The binder covers a patch of β-strands and neighbouring loops on a DUF2591 domain-containing protein from Variovorax. The strands offer methionine, isoleucine and alanine side chains, along with backbone groups that can form hydrogen bonds, while the loops carry both charged and nonpolar residues. The starting design is a helical minibinder of 79 residues that meets this surface mainly through its second and fifth helices.

Target sequence: MQIADLSTVALDYWVARAEGLSPVITHEGGEAACRVDSSVYSPSSDWSQGGPLVERHRIMVAWNADHWIAGANSPLDDPRDRIWSGRTALIAAMRAHVASAFGDEV

Starting binder sequence: QDLIEEVLQNGDPDFRRFIRRNFPQLARYLRLREEAEGEGEEGLAAVEAATGLTEEEAQQTAFNALMMFLWFRRRRRQQ

This is the structural model for those sequences.
């Protein structure tokens, strides 16, 4: 699946995988959530969780017209040239982070 | 500053490739803007309609593209 097509919960799952964590997806009351060690893991929507990742991985974010864009390093192809977008800074940044770990698809 | 004119007149080919890969809407804007040279305000309006980018948005996008390009180039030199 293309990273740009991941739901927020799926994006959070793959961020956890990129971080070497052991995420699970739960469905309580029909609501999907990504969890790590029983706690909700939501770096793409919770700045207290996503901000440290932006800092640690030196992810660049910028506002561009009507959306956010982000870039990060990746050891795969030539990912230094890849730019990712999102409706929020954290979504763009987490897409860039997942792509730096796994490429364009997961 | 008018980054669009600078890119059209004397753009770095590596930067143009970076734009084509990562900012396809801007790449199209630049190409159509070059084709519309000399058509004045009517040409600009047609480029904006075809690409969905106003000139202001294209300038902002070009600035962001340049900053990111320089950031990535700097990281490559450090390797």
């Amino acid at each position: 699946m293309q990273i740009a097509d991941l739901s927020t919960v799926a994006l959070d799952y793959w961020v956890a995988r990129a971080e070497g964590l052991s995420p699970v997806i739960t469905h309580e009351g029909g609501e999907a959530a990504c969890r790590v060690d029983s706690s909700v893991y939501s770096p793409s929507s919770d700045w207290s969780q996503g901000g440290p990742l932006v800092e640690r991985h030196r992810i660049m974010v910028a506002w561009n017209a009507d959306h956010w864009i982000a870039g990060a390093n990746s050891p795969l192809d030539d990912p230094r040239d890849r730019i990712w977008s999102g409706r929020t800074a954290l979504i763009a940044a987490m897409r860039a982070h997942v792509a730096s770990a796994f490429g364009d698809e997961v | 500053q008018d980054l669009i004119e600078e890119v059209l007149q004397n753009g770095d080919p590596d930067f143009r490739r970076f734009i084509r890969r990562n900012f396809p809407q801007l790449a199209r804007y630049l190409r159509l803007r070059e084709e519309a040279e000399g058509e004045g305000e009517e040409g600009l309006a047609a480029v904006e309609a075809a690409t969905g980018l106003t000139e202001e948005e294209a300038q902002q996008t070009a600035f962001n593209a340049l900053m990111m390009f320089l950031w990535f180039r700097r990281r490559r030199r450090q390797q």

Every effect on binding described here, like every structure, is computed and not measured. Each mutant is made from the running best, initially the starting design, and is compared with it.

The first mutant combines Glu48Ser and Trp71Phe and is predicted to bind more tightly. Binder position 48, in helix 4, makes no lasting contact with the target as either residue. In helix 5, the smaller ring at position 71 rests against target Met60 as the tryptophan does, although binder Arg75 loses its hydrogen bond to target Asn73. Phenylalanine may be enough to cover the methionine, but the contacts do not explain the gain, and neither change is tested alone. Both are carried forward.

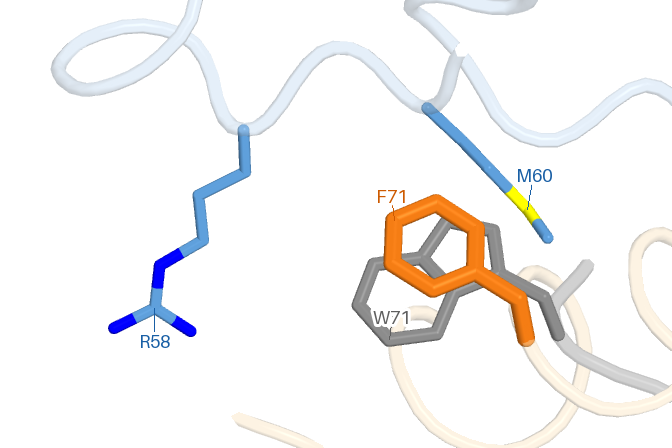
Trp71Phe beside target Arg58 and Met60, with the old side chain in gray, the new one in orange and target residues in blue. These views use one predicted model apiece and draw its polar contacts as dashes; only those that persist from model to model count as bonds in the text.

Met68Phe, a single change in helix 5, is predicted to bind better. The methionine lies against target Met60, Ile69, Ala70 and Ile83. The phenylalanine keeps those partners and also reaches target Val61, Ala62 and Gly71. Small residues such as alanine and glycine leave shallow, open places on a sheet, and a flat, rigid ring probably covers this one more fully than a flexible chain can. This mutant becomes the running best.

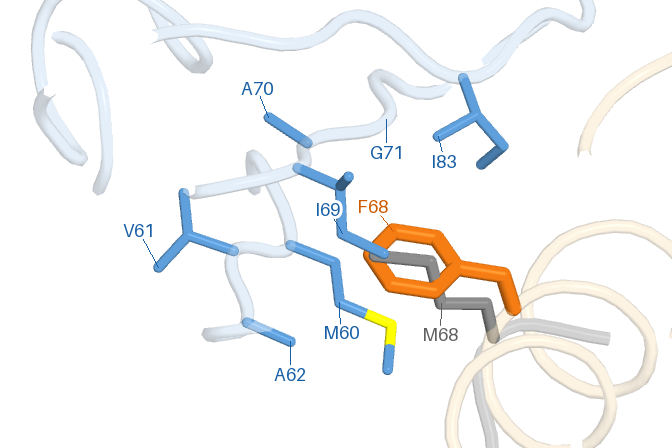
Met68Phe among target Met60, Val61, Ala62, Ile69, Ala70, Gly71 and Ile83.

With Phe23Leu, in the loop after helix 2, predicted binding is about the same. The phenylalanine touches target Ile69 and Ile83, whereas the leucine reaches only Ile83, and binder Phe72 loses its own contact with Ile83. A smaller hydrophobic side chain seems adequate here despite the lost packing. The running best stays as it is.

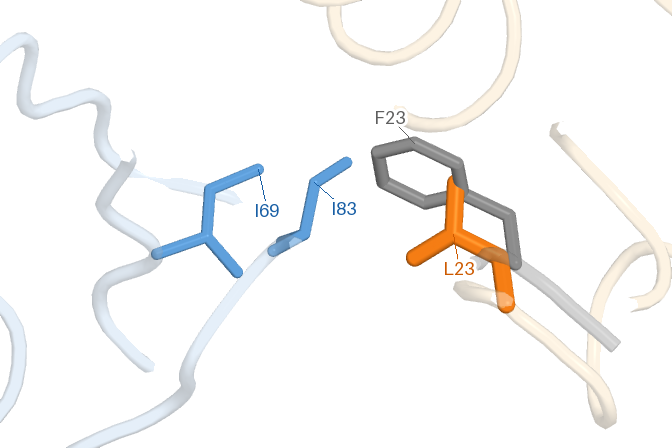
Phe23Leu next to target Ile69 and Ile83.

Glu57Gln makes no appreciable difference to predicted binding. Both side chains lean on target Ala65 from the early part of helix 5. They are nearly the same shape, and alanine has no charge to pair with, which may be why neutralizing the glutamate matters so little. The change is not kept.

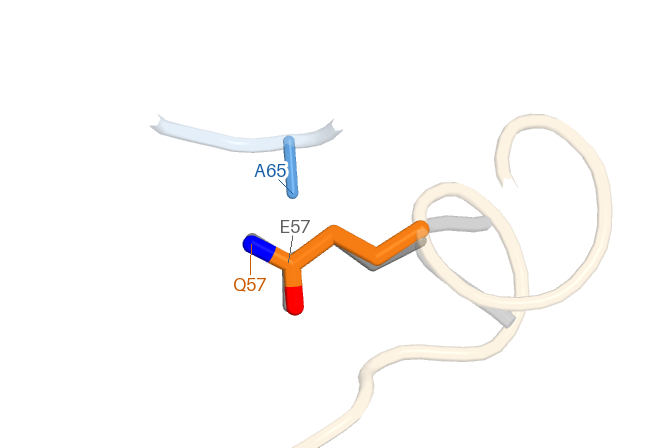
Glu57Gln beside target Ala65.

A mutant carrying Phe23Trp, Asn64His and Phe72Ile is predicted to bind far more weakly. It cannot be placed reliably on the target, so only the old contacts offer clues. In the running best, binder Asn64 in helix 5 hydrogen-bonds to the backbone of target Trp63 and to the target's own Asn64, and touches target Ile69. Binder Phe23 meets target Ile69 and Ile83, while binder Phe72, further along helix 5, covers target Gly71, Asp81, Arg82 and Ile83. Histidine may not reproduce the amide's hydrogen bonds, tryptophan may crowd its site, and isoleucine may fall short of the target loop. These possibilities cannot be separated, and all three changes are dropped.

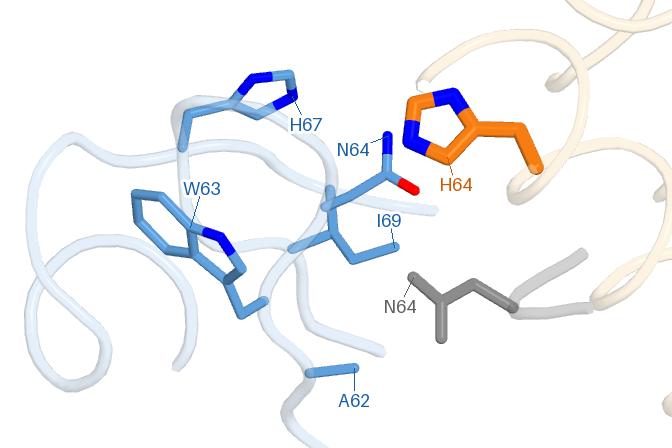
Asn64His, laid onto the earlier design's pose, with target Ala62, Trp63, Asn64, His67 and Ile69.

Glu57Ile, Thr61Asp and Phe68Trp, all in helix 5, give a mutant predicted to bind much worse. No dependable model of its complex emerges. Before the changes, binder Glu57 touches target Ala65, binder Thr61 hydrogen-bonds to target Asn64, and binder Phe68 lies across the strands. Tryptophan could be too large for the space that phenylalanine fills, and aspartate could bring a charge into a partly covered site, but no single change can be blamed. None is retained.

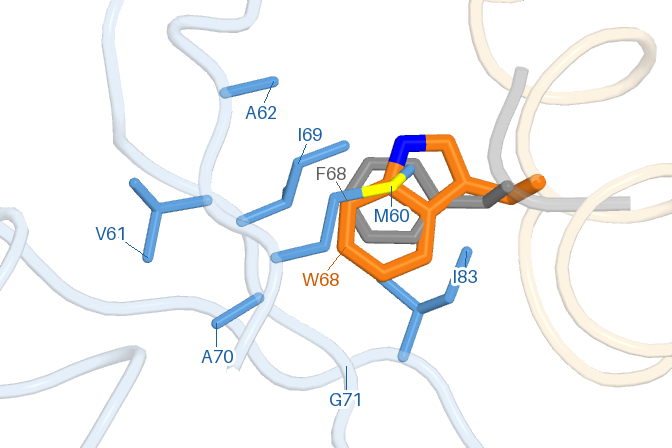
Phe68Trp with target Met60, Val61, Ala62, Ile69, Ala70, Gly71 and Ile83.

Together, Glu37Arg, Thr61Ser and Met67Ala are predicted to make the design bind more tightly. Binder position 37 sits in a loop and has no stable target partner before or after. Serine at 61 preserves the hydrogen bond to target Asn64 while giving up the threonine's packing against it, and position 67, also in helix 5, only grazes target Met60 as either residue. Nearby, binder Gln60 now rests against target Trp63, but loses its hydrogen bond to that residue's backbone and its contact with target Asn64. Binder Arg75 comes near the like charge of target Arg58. These mixed shifts give no clear reason for the gain, and the three changes enter the running best as a group.

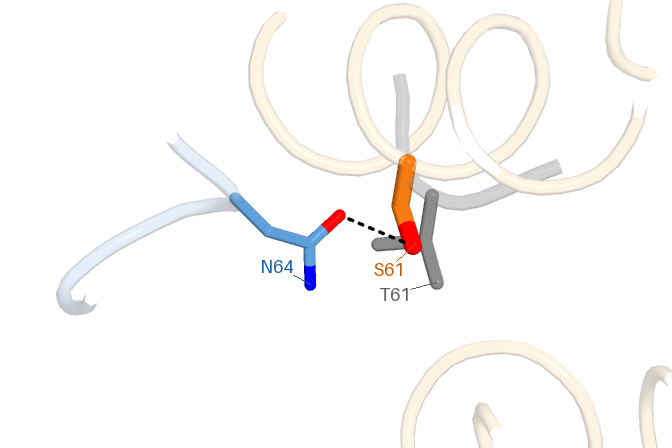
Thr61Ser next to target Asn64.

The combination of Phe18Gly, Phe68Leu and Arg75Leu is predicted to bind far worse, and its position on the target is uncertain. In the running best, Phe18 in helix 2 lies against target Asp81 and Ile83, Phe68 covers the strands, and Arg75 touches target Asn73. Glycine removes a side chain entirely and tends to destabilize helices, while leucine offers less flat surface than phenylalanine. Losing both rings plausibly outweighs any relief from removing the positive charge near target Arg58. The mutant is set aside.

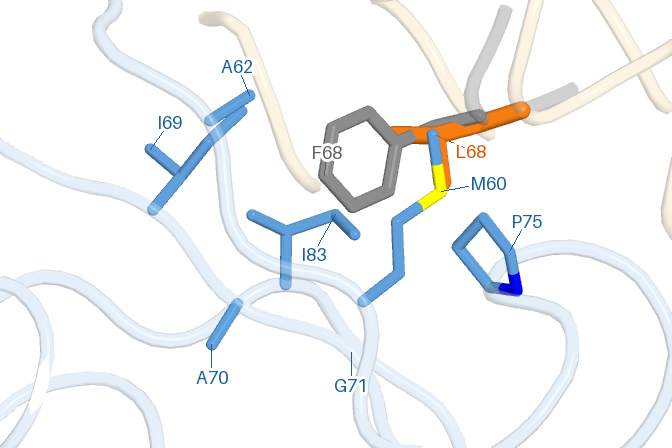
Phe68Leu with target Met60, Ala62, Ile69, Ala70, Gly71, Pro75 and Ile83.

Pairing Phe18Ala with Phe23Ile yields a mutant predicted to bind much more weakly. Alanine at 18 no longer reaches target Asp81 or Ile83, and isoleucine at 23 keeps target Ile83 but loses Ile69. The effects extend to helix 5, where binder Phe68 parts from target Ala62 and binder Phe72 from Ile83. Leucine at 23 sheds similar contacts without a predicted penalty, so suspicion falls on the missing Phe18 ring, though the β-branched isoleucine may also fit poorly. Neither change is kept.

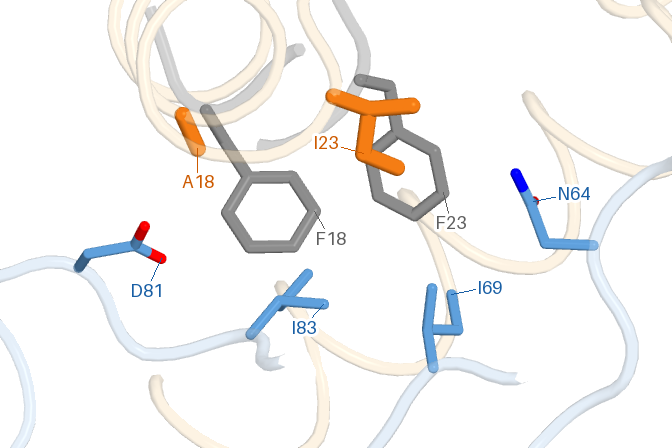
Phe23Ile and Phe18Ala with target Asn64, Ile69, Asp81 and Ile83.

When Asn22Asp and Phe72Asp are made together, predicted binding is far weaker, with no trustworthy placement on the target. Binder Asn22, in helix 2, normally hydrogen-bonds to the backbone of target Asp81 and Ile83 and lies against Arg82 and Ile83. Binder Phe72 touches target Asn73, Asp81 and Ile83. An aspartate side chain cannot donate hydrogen bonds as an amide does, nor replace a ring's nonpolar surface, and both changes would put negative charge near target Asp81. Any of these could contribute, and the running best is unchanged.

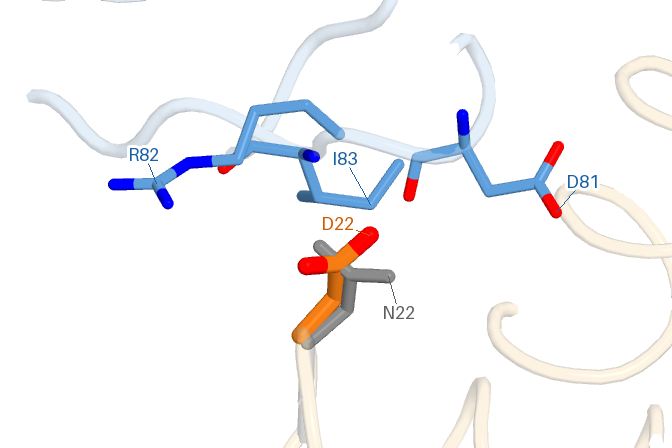
Asn22Asp, laid onto the earlier design's pose, beside target Asp81, Arg82 and Ile83.

Phe23Leu, now made in a design that carries Arg37, Ser61 and Ala67, is predicted to bind better. The contacts shift just as they do in the earlier Phe23Leu mutant: leucine holds target Ile83 and lets go of Ile69, and binder Phe72 loses Ile83. They therefore do not explain the different outcome. The benefit may depend on the surrounding sequence or partly reflect variation between predictions. Leu23 is carried forward.

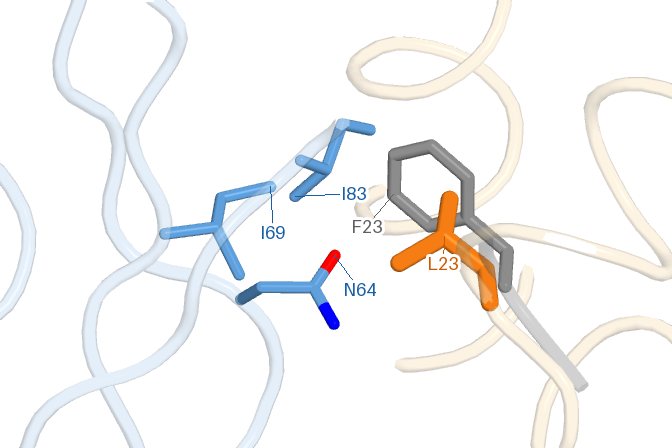
Phe23Leu with target Asn64, Ile69 and Ile83.

On this new running best, Glu57Gln again leaves predicted binding essentially unchanged. Glutamine keeps the contact with target Ala65. Elsewhere, binder Arg21 in helix 2 comes against target Arg80, which adds packing but also brings like charges together. Glu57 stays.

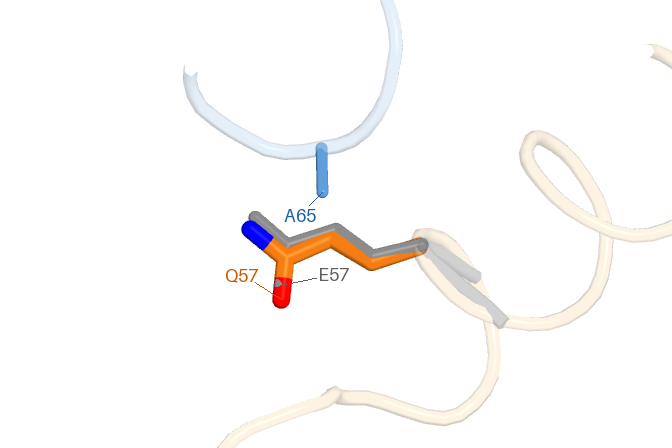
Glu57Gln and the neighbouring target Ala65.

The Leu53Val mutant is predicted to bind more weakly. Leucine, in the loop leading into helix 5, just brushes target Ala65, and the shorter valine has no persistent target contact. Binder Arg21 also gains a contact with target Arg80. So faint a loss at Ala65 is a thin explanation, and the leucine may instead help to hold the binder's own loop and helix in place. The running best keeps Leu53.

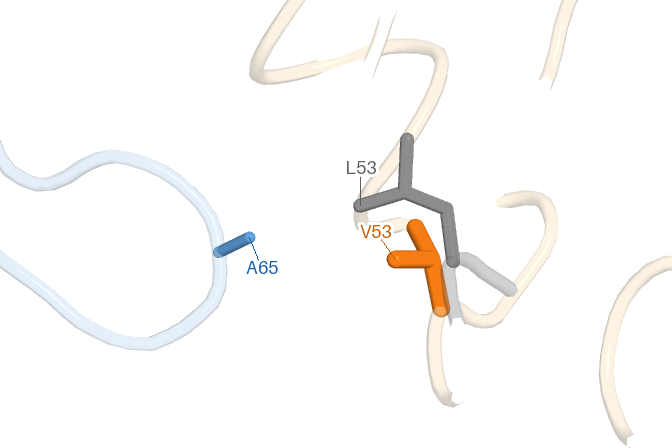
Leu53Val near target Ala65.

Phe69Tyr with Leu70Gln is predicted to bind about as well as the running best. Although these helix 5 positions lie between binder Phe68 and Phe71, neither engages the target before or after the change. The turn of the helix presumably points them away from the interface, where more polar side chains are tolerated. The pair is not adopted.

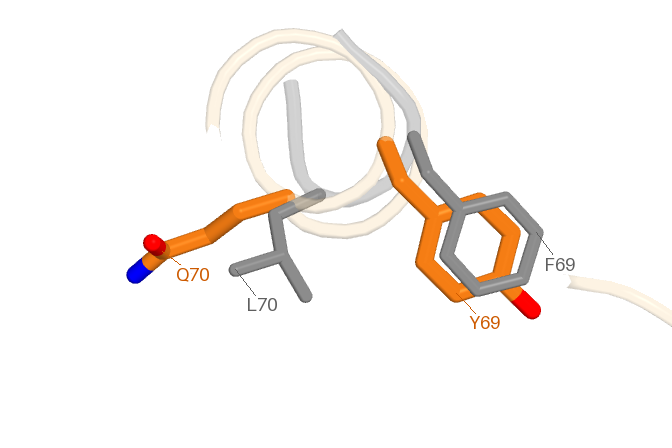
Phe69Tyr and Leu70Gln, with no target residue close enough to be drawn.

Combining Glu57Gln with Arg77Glu has no clear effect on predicted binding. Position 57 still touches target Ala65, and position 77, late in helix 5, has no steady partner on the target with either charge. That probably explains why even a charge reversal is tolerated there. Neither change is carried forward.

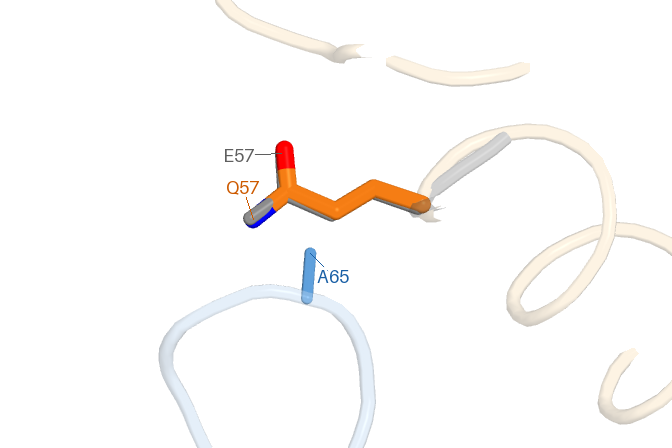
Glu57Gln shown with target Ala65.

With Phe71Leu and Gln79Met, the design is predicted to bind worse. In the running best, Phe71 spans target Met60, Ala72 and Asn73, but leucine retains only Met60. At the binder's C-terminus, methionine gains a contact with target Pro75 that glutamine lacks. The reduced coverage at 71 is a plausible cause, poorly repaid by a contact from a chain end that is probably mobile, though the changes are not tested separately. Both are discarded.

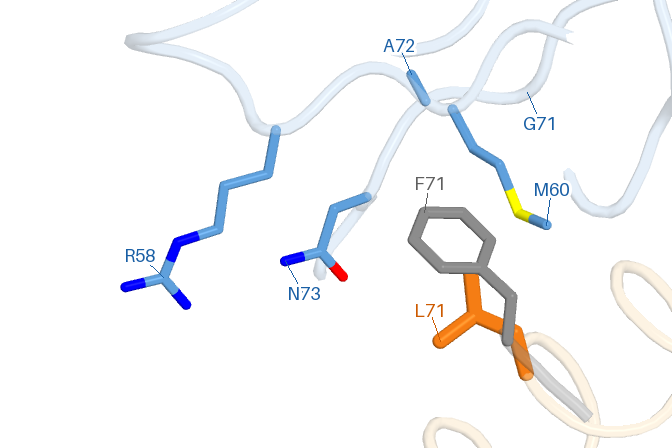
Phe71Leu with target Arg58, Met60, Gly71, Ala72 and Asn73.

Leu8Met, in helix 1, leaves predicted binding about where it is. Neither side chain makes a sustained contact with the target. Elsewhere, binder Phe71 picks up target Gly71 and binder Arg75 forms a salt bridge with target Asp81, showing that added contacts in a model need not bring a predicted gain. The change is not kept.

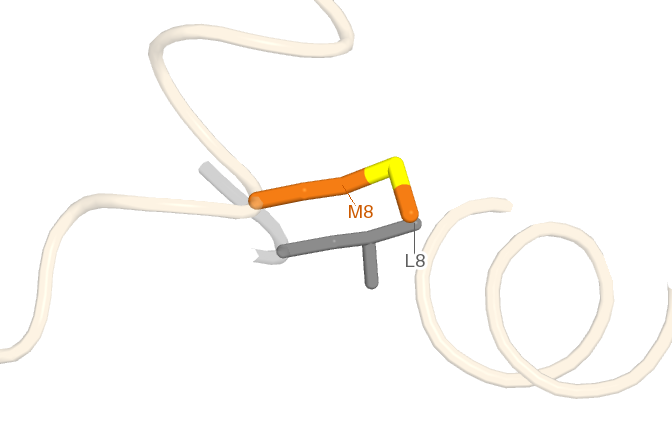
Leu8Met, with no target residue near enough to be shown.

The best design overall is the one obtained when Phe23Leu joins Glu37Arg, Glu48Ser, Thr61Ser, Met67Ala, Met68Phe and Trp71Phe. It is predicted to bind far more tightly than the starting design, and its interface is modelled with confidence.

Final binder sequence: QDLIEEVLQNGDPDFRRFIRRNLPQLARYLRLREEARGEGEEGLAAVSAATGLTEEEAQQSAFNALAFFLFFRRRRRQQ

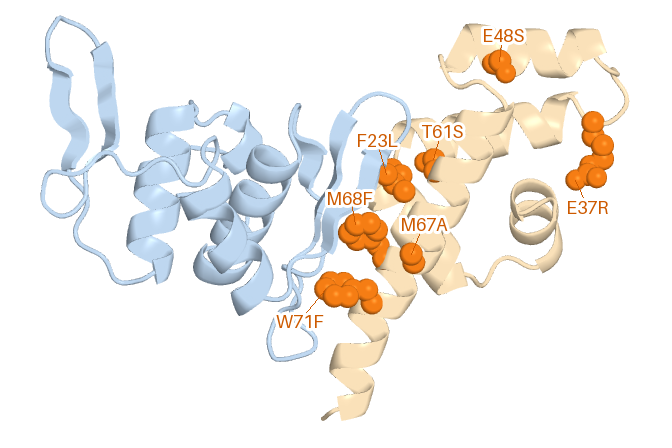
The whole final complex, with the target in pale blue, the binder in pale orange and side chains that differ from the start as orange spheres.

Against this target, the predictions favor a hydrophobic centre built on phenylalanine. The clearest case is binder position 68, where the ring improves on methionine by itself and covers target Met60 to Ala62, Ile69 to Gly71, and Ile83. Binder Phe71 extends that cover over target Met60, Ala72 and Asn73, and binder Phe72 lies against target Asp81 and Arg82. Target Ile83 is also met by a ring at binder position 18 and a hydrophobic residue at 23, where leucine does at least as well as phenylalanine.

Around this centre, the favored designs keep neutral hydrogen-bonding side chains. Binder Asn22 bonds to the backbone of target Ile83, binder Gln60 to that of target Ala65, and binder Asn64 to that of target Trp63. The target's Asn64 pairs with both the binder's Asn64 and a serine or threonine at binder position 61. The changes tried at binder positions 8, 57, 69, 70 and 77 make little predicted difference.

The predictions argue against shortening binder Leu53 to valine. With the caution that the evidence comes from combined changes, they also disfavor very small residues at 18, tryptophan or isoleucine at 23, histidine at 64, tryptophan at 68, aliphatic replacements for the rings at 68, 71 and 72, and aspartate at 61 or at positions 22 and 72, which face target Asp81.